# Editing a minibinder against a T5 Orf172 domain protein

The target is a bacteriophage T5 Orf172 DNA-binding domain-containing protein from Gammaproteobacteria.

Target sequence: MCMTTLPGSWIYILLSSSDYTRCKIGRTDGNPLIRFRNLRTGDPSLALHVAYYVPAKLASISKIESSIHYEFKDYRITNHEDTNSEWFRVEFEQAEMNIDYLLESFLDQELSNRSNIHLDIPTKMYESDLRDIYEPDLHDRSFAEWVLRNTEE

Starting minibinder, 92 residues: MKRLNKEELEKLRKALIELIRSAVREGDREYAYQLLDILDIADAAIEAVDEDDDEEIERLRKELKRQFAGVKDPMSPEMEELKDIFEEIFDD

The predicted pose of the binder on its target:
């Protein structure tokens, strides 16, 4: 019953083993492993490449998501009904590099702002790191404790 | 004993920011938060100097020195610059 709730959101990159020329860039306010596994049920070729923890105190997740979509707007894959998808015609390594840079720039902007006491940092996590957070064995809760300890006011 | 100087604290702040950026880039989360704690103290010290609050200035001087003594040294150019600024501030 006891689930760790983190005060932030996740940006994630999924790849498809059937087509490495594209990747999915999405967000969730909940457990990214659950989100990924639900998506994989409908598409077994999916793999979770990386997730980025974005603390609520760093920036609005909507602003970060908008910046990502703007950066990749020319690569966005459109559905046949003229609706946009969260898939982009960009290799997952390139998407990772660009998101790394983007989050670093948000952090740099917040570090320069002297009125922002108790700033939190973004954290890049692979699937095993996420399992340590959301599906720990009984003796290892260190990252979740660390995040909660360092994000409270 | 030298009183904290706003210009030197601003230099320390800038050097801390560069080191925090490096720590985050390398994924060293614990180190990054250690540095953020020091940054918070430096910012509070700048505010105390601006308010000419002598008791707070002295308290924060001691706290800044104590925290810096415990900081990890990655043997990096950013850390060497930080050490130089710290030595100018604290006369050690």
């Amino acid at each position: 019953m006891c689930m760790t709730t983190l005060p932030g959101s996740w940006i994630y990159i999924l790849l498809s083993s059937s087509d490495y020329t594209r990747c999915k860039i999405g967000r969730t306010d909940g457990n990214p492993l659950i989100r990924f596994r639900n998506l994989r049920t409908g598409d077994p070729s999916l793999a979770l490449h990386v997730a980025y923890y974005v603390p609520a105190k760093l920036a609005s997740i909507s602003k970060i998501e908008s910046s990502i979509h703007y950066e990749f707007k020319d690569y966005r894959i459109t559905n046949h009904e003229d609706t946009n998808s969260e898939w982009f015609r960009v290799e997952f390594e390139q998407a990772e590099m660009n998101i790394d840079y983007l989050l670093e720039s948000f952090l740099d902007q917040e570090l320069s702002n002297r009125s922002n006491i108790h700033l939190d940092i973004p954290t890049k996590m692979y699937e095993s790191d996420l399992r340590d957070i959301y599906e720990p064995d009984l003796h290892d809760r260190s990252f979740a404790e660390w995040v909660l300890r360092n994000t409270e006011e | 004993m030298k009183r904290l100087n706003k210009e030197e604290l601003e230099k320390l702040r800038k050097a801390l920011i560069e080191l925090i950026r490096s720590a985050v880039r390398e994924g060293d989360r614990e180190y990054a938060y250690q540095l953020l704690d020091i940054l918070d103290i430096a910012d509070a010290a700048i505010e105390a100097v601006d308010e000419d609050d002598d008791e707070e200035i002295e308290r924060l001087r001691k706290e800044l020195k104590r925290q810096f003594a415990g900081v990890k040294d990655p043997m990096s150019p950013e850390m060497e610059e930080l050490k130089d600024i710290f030595e100018e501030i604290f006369d050690d």

The site centres on a target helix bearing acidic E104 and D108 beside hydrophobic L107 and L111. A loop follows, presenting R114 and the largely nonpolar stretch from I117 to P122, with T123, W146 and R149 nearby. The binder meets this surface with helices 1 and 2.

All structures and binding effects described here are computed, not measured in a laboratory. Each round edits the template, the best design so far, and is compared with it.

## 1. R29W

Binder R29, in helix 2, rests against target T123. With tryptophan here, the design ranks lower, and the starting design remains the template. The variant cannot be placed reliably on the target, so its contacts are unknown. A rigid indole may fit less easily than flexible arginine.

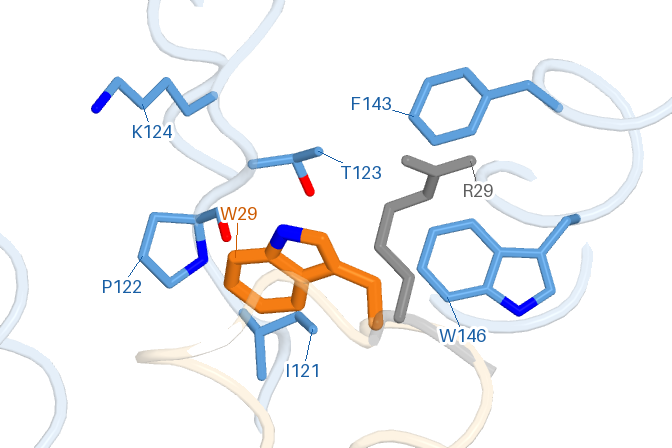
R29W overlaid on the template's pose near target I121, T123 and W146, with the old side chain gray, the new one orange and target residues blue. These views use one predicted model apiece and draw its polar contacts as dashes; the discussion ignores those that don't recur across predictions.

## 2. V24G + D40Y

Binder V24 in helix 1 touches target L107 and I121, while D40 in helix 2 touches target I117. Predicted binding is reduced, and the pair is dropped. No dependable arrangement of the complex emerges. Glycine removes a hydrophobic side chain and tends to loosen helices, while tyrosine adds bulk, so either could be responsible.

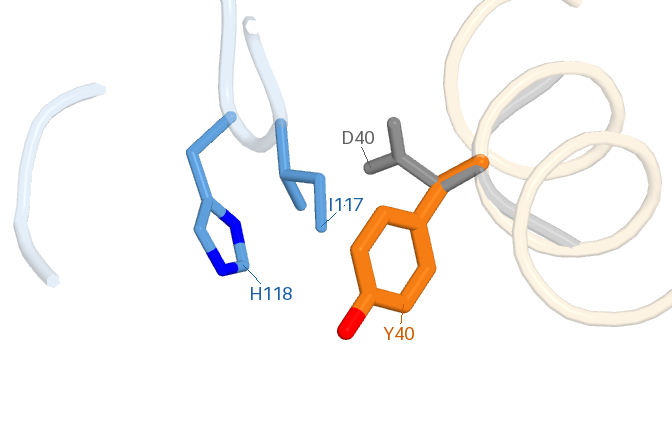
D40Y overlaid on the template's pose beside target I117 and H118.

## 3. R21L

In helix 1, binder R21 lies against target D108 and forms a salt bridge with it. The leucine variant comes out far ahead in the prediction and becomes the template.

L21 gives up the salt bridge but touches target L107 and L111 as well as D108, and binder Y33 gains contact with target R149. A side chain without arginine's broad guanidinium group probably settles more easily against this partly hydrophobic helix.

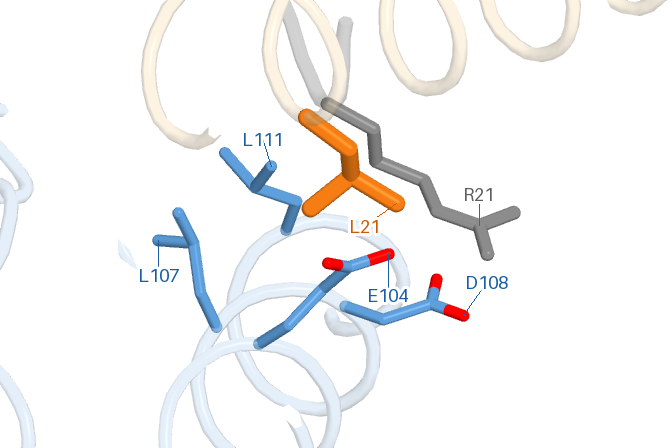
R21L with target E104, L107, D108 and L111.

## 4. E26N

Binder E26, in helix 1, has no lasting contact with the target. Asparagine is predicted to diminish binding sharply and is not kept. N26 makes no steady contact either, but binder R29 loses touch with target T123. The effect may be indirect, since asparagine removes a charge and favors helices less than glutamate does.

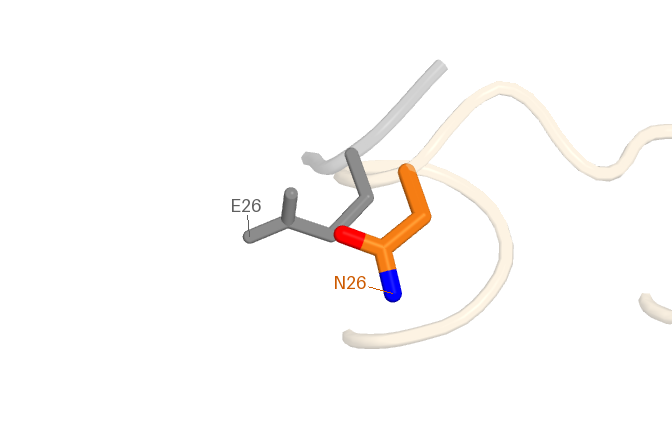
E26N, with no target residue close enough to draw.

## 5. V24S

Serine replaces binder V24, which sits against target L107 and I121. The design ranks far lower, so valine stays.

S24 only grazes target L107 and P122. New contacts from binder L21 to target E104 and from binder Y33 to target W146 do not compensate. A small polar side chain probably leaves this hydrophobic patch poorly covered.

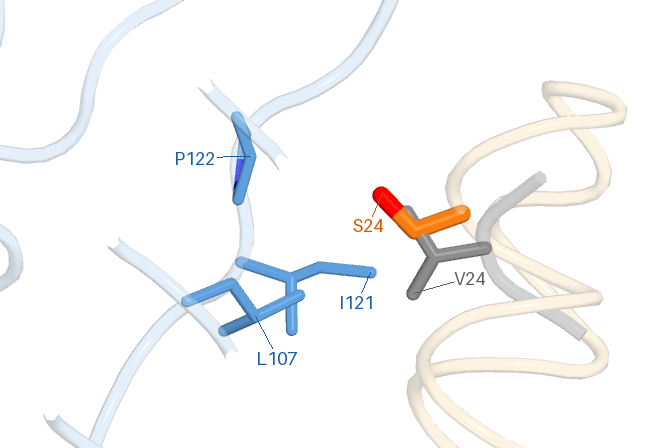
V24S with target L107, I121 and P122.

## 6. Y33E + I41V

Both edits fall in binder helix 2, where Y33 touches target I121 and R149 and I41 has no steady partner on the target. The pair is predicted to be strongly deleterious and is discarded.

The variant's placement is uncertain. Glutamate removes an aromatic ring and brings negative charge near target D120, a plausible cost, though I41V could also disturb the binder's own packing.

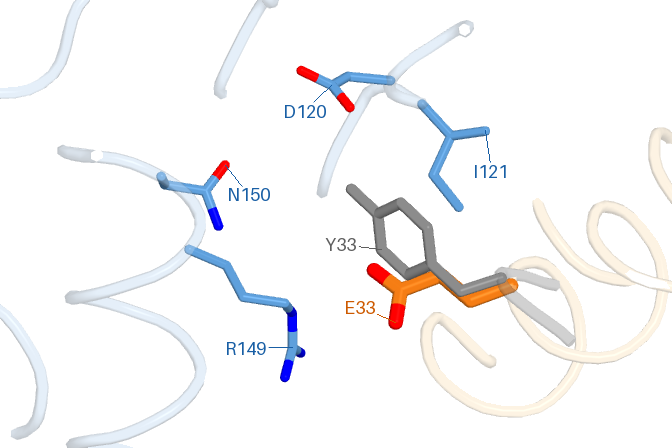
Y33E with target D120, I121, R149 and N150.

## 7. R13S + I20V

In binder helix 1, R13 hydrogen-bonds to the backbone of target L111 and lies near the similarly charged target R114. Binder I20 also touches L111. Shortening both side chains greatly reduces predicted binding, and the template stands.

The modelled complex is too uncertain to yield contacts. Both edits may loosen the hold on target L111, but their shares cannot be separated.

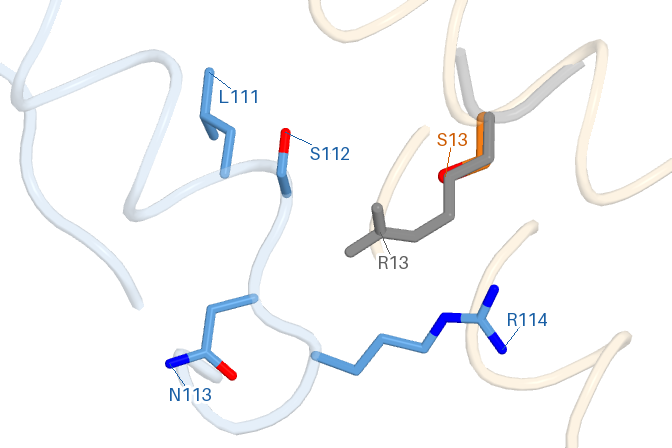
R13S overlaid on the template's pose near target L111, S112 and R114.

## 8. I17F + Y33F

Binder I17 in helix 1 meets target L111, and binder Y33 meets target I121 and R149. The double phenylalanine variant falls far behind in the prediction and is set aside.

It has no well-defined position on the target. A ring at 17 might crowd L111, the tyrosine hydroxyl at 33 might be missed, or both.

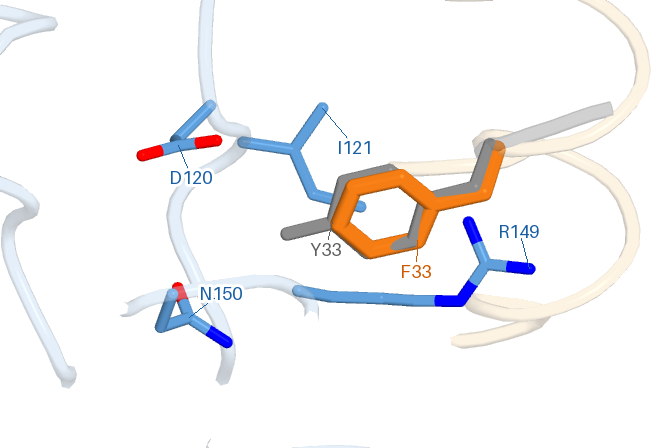
Y33F overlaid on the template's pose near target D120, I121 and R149.

## 9. D43N

Binder D43, in helix 2, only brushes target R114. Its neutral counterpart, asparagine, is predicted to boost binding and joins the template.

N43 now rests against R114. Binder R13 gains a hydrogen bond to the backbone of target S112, while binder D40 touches target I117 and hydrogen-bonds to the backbone of H118. Simple charge pairing would favor aspartate, so the benefit probably comes from better seating along the target loop.

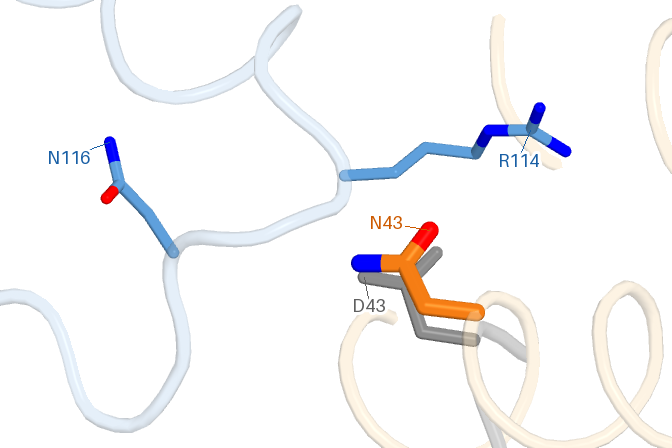
D43N with target R114 and N116.

## 10. Y33L

In the current template, binder Y33 lies against target D120, I121 and R149. Leucine ranks far lower, and tyrosine is retained.

No trustworthy contacts can be assigned to the variant. Still, this single edit suggests that hydrophobicity alone is insufficient here, and that tyrosine's flat ring, reach or hydroxyl matters.

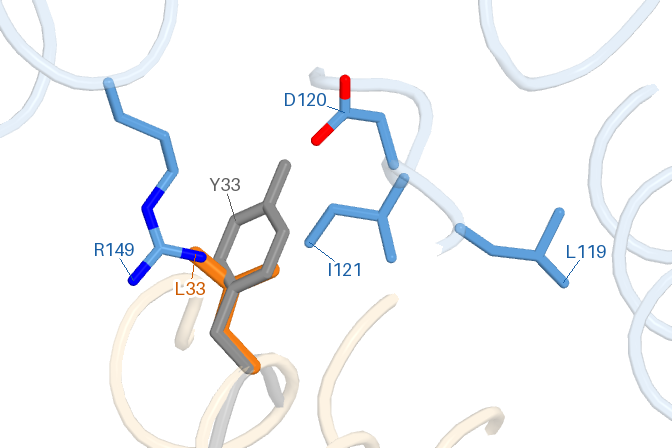
Y33L overlaid on the template's pose near target L119, D120, I121 and R149.

## 11. R13K

Binder R13 hydrogen-bonds to the backbone of target L111 and S112, and lies against S112 and R114. With lysine, predicted binding is reduced, so arginine stays.

K13 makes only glancing contact with those residues. Binder Y33, D40 and N43 also lose their respective contacts with target R149, H118 and R114, although binder L21 reaches target E104 and binder R29 hydrogen-bonds to target T123. Since the charge is preserved, the likely difference is arginine's ability to donate hydrogen bonds from several nitrogens at once.

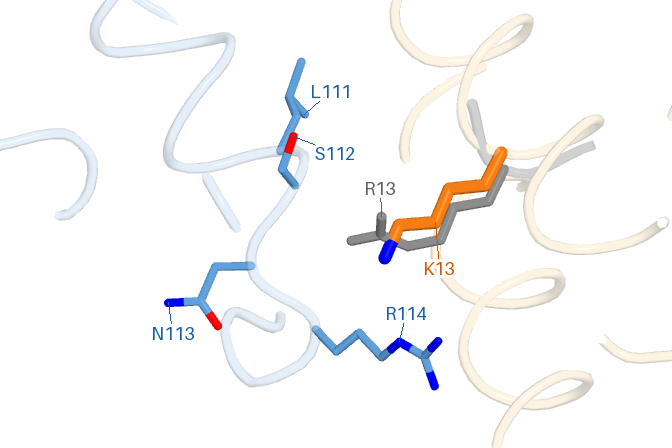
R13K with target L111, S112, N113 and R114.

## 12. I89A

Binder I89 sits in helix 4 and has no persistent contact with the target. Alanine comes out behind in the prediction and is not carried forward. The interface contacts are unchanged and do not explain this. Losing a large hydrophobic side chain may weaken the binder's own fold.

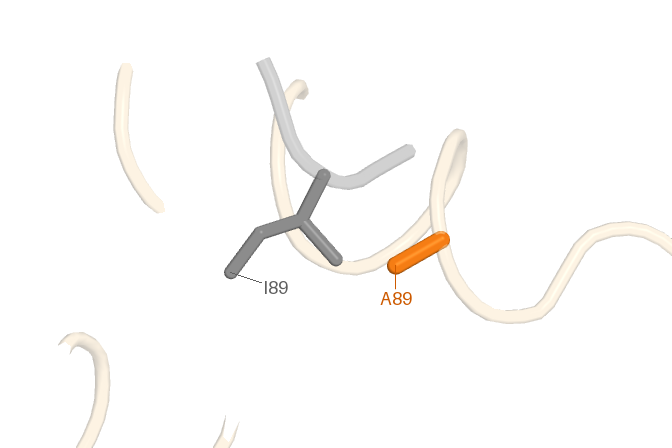
I89A, with no target residue near enough to show.

## 13. L21K + I46L

Binder L21 touches target L107, D108 and L111, and I46 in binder helix 2 touches target R114. Together the edits are predicted to be beneficial, and both enter the template.

K21 lies along target E104 and D108 and forms a salt bridge with D108, while L46 stays against R114. Binder V24 gains target P122, and binder D50 forms a salt bridge with R114. The close approach of positive charges between binder R13 and target R114 disappears, as does binder Y33's contact with target R149.

Lysine's slim chain and charged tip may suit the acidic side of the target helix, and L46 may help position R114. Neither edit is tested alone, so the gain belongs to the pair.

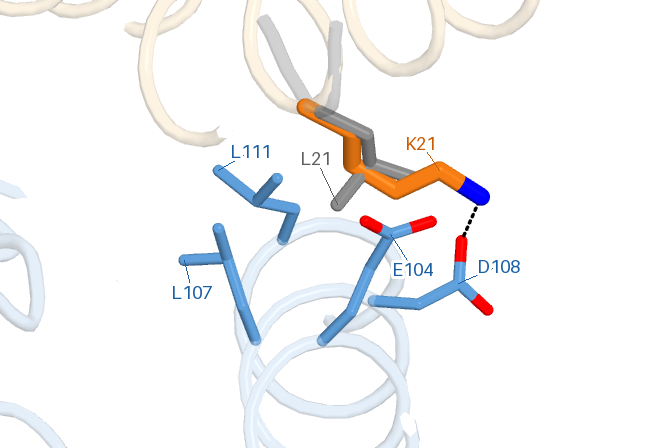
L21K with target E104, L107, D108 and L111.

## 14. I20W

Tryptophan replaces binder I20, which contacts target L111. Predicted binding drops steeply, and the edit is rejected. The variant finds no convincing position on the target. The indole is probably too large for the space between the binder and target helices.

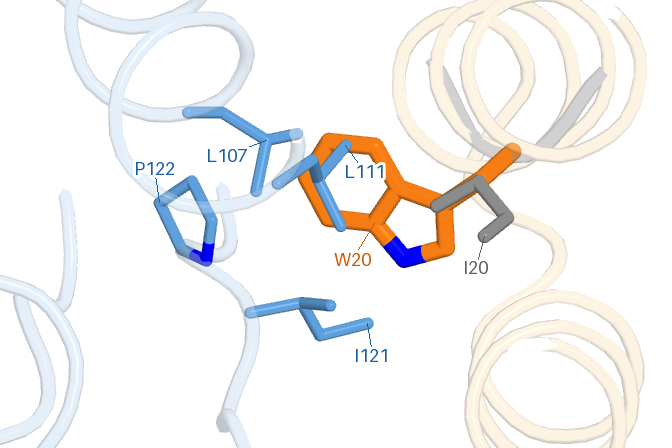
I20W overlaid on the template's pose near target L107, L111, I121 and P122.

## 15. I20L

Binder I20, against target L111, now changes to its isomer leucine. The design ranks lower, and isoleucine remains.

L20 still touches L111, and binder L36 gains target I121, so the contacts offer no clear explanation. Isoleucine's branch near the backbone may simply fit this space better.

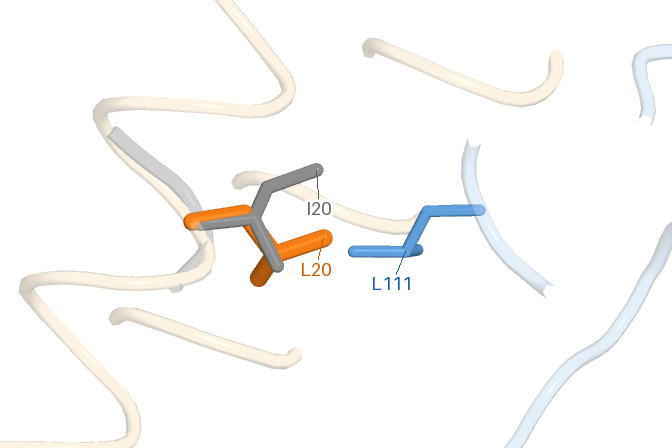
I20L with target L111.

## 16. L36A + L46F

In binder helix 2, L36 touches target L119 and L46 touches target R114. The pair is predicted to diminish binding and is not adopted.

A36 contacts target I121 instead, and F46 remains against R114. Binder V24 loses I121, and binder Y33 trades its hydrogen bond to target D120 for one to the I121 backbone. Binder R13 replaces K6 as the positive charge close to R114. The smaller residue, the larger one or both may shift how the binder sits on the loop.

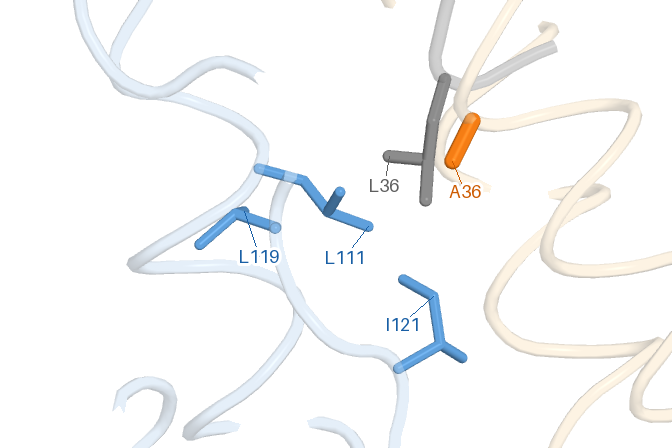
L36A with target L111, L119 and I121.

## The resulting design

The best design overall comes from round 13: MKRLNKEELEKLRKALIELIKSAVREGDREYAYQLLDILDIANAALEAVDEDDDEEIERLRKELKRQFAGVKDPMSPEMEELKDIFEEIFDD

It differs from the start by R21K + D43N + I46L, ranks far higher, and has a confidently predicted interface.

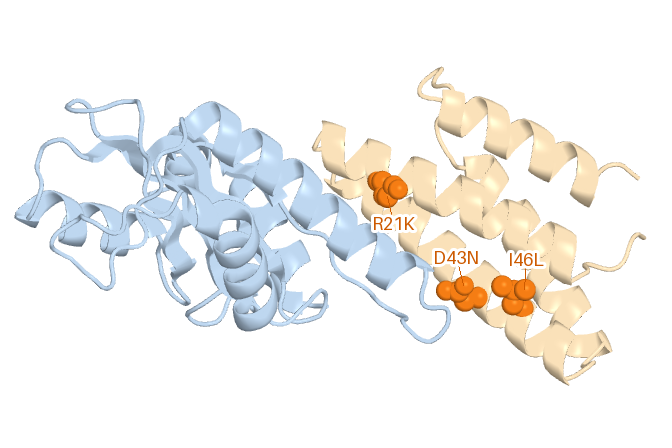
The whole final complex, with the target pale blue, the binder pale orange and the side chains that differ from the start as orange spheres.

## What this target wants from a binder

The predictions favor a hydrophobic centre, with binder I17 and I20 against target L111 and binder V24 against target L107, I121 and P122. Shape appears to matter, since isoleucine is preferred to both leucine and tryptophan at 20. On either side, they favor arginine at 13 to hydrogen-bond with the target backbone and tyrosine at 33 to meet target D120 and I121.

At binder position 21, leucine is favored over arginine, and lysine paired with L46 does better still. Binder K21 and R25 then complement target D108 and E104. Around target R114, the favored design combines neutral N43 and hydrophobic L46 with salt bridges from E10 and D50.

The predictions argue against tryptophan at binder positions 20 and 29, serine at 24, leucine at 33 and lysine at 13. They also favor keeping E26 and I89, which make no steady contact with the target but may support the binder's structure.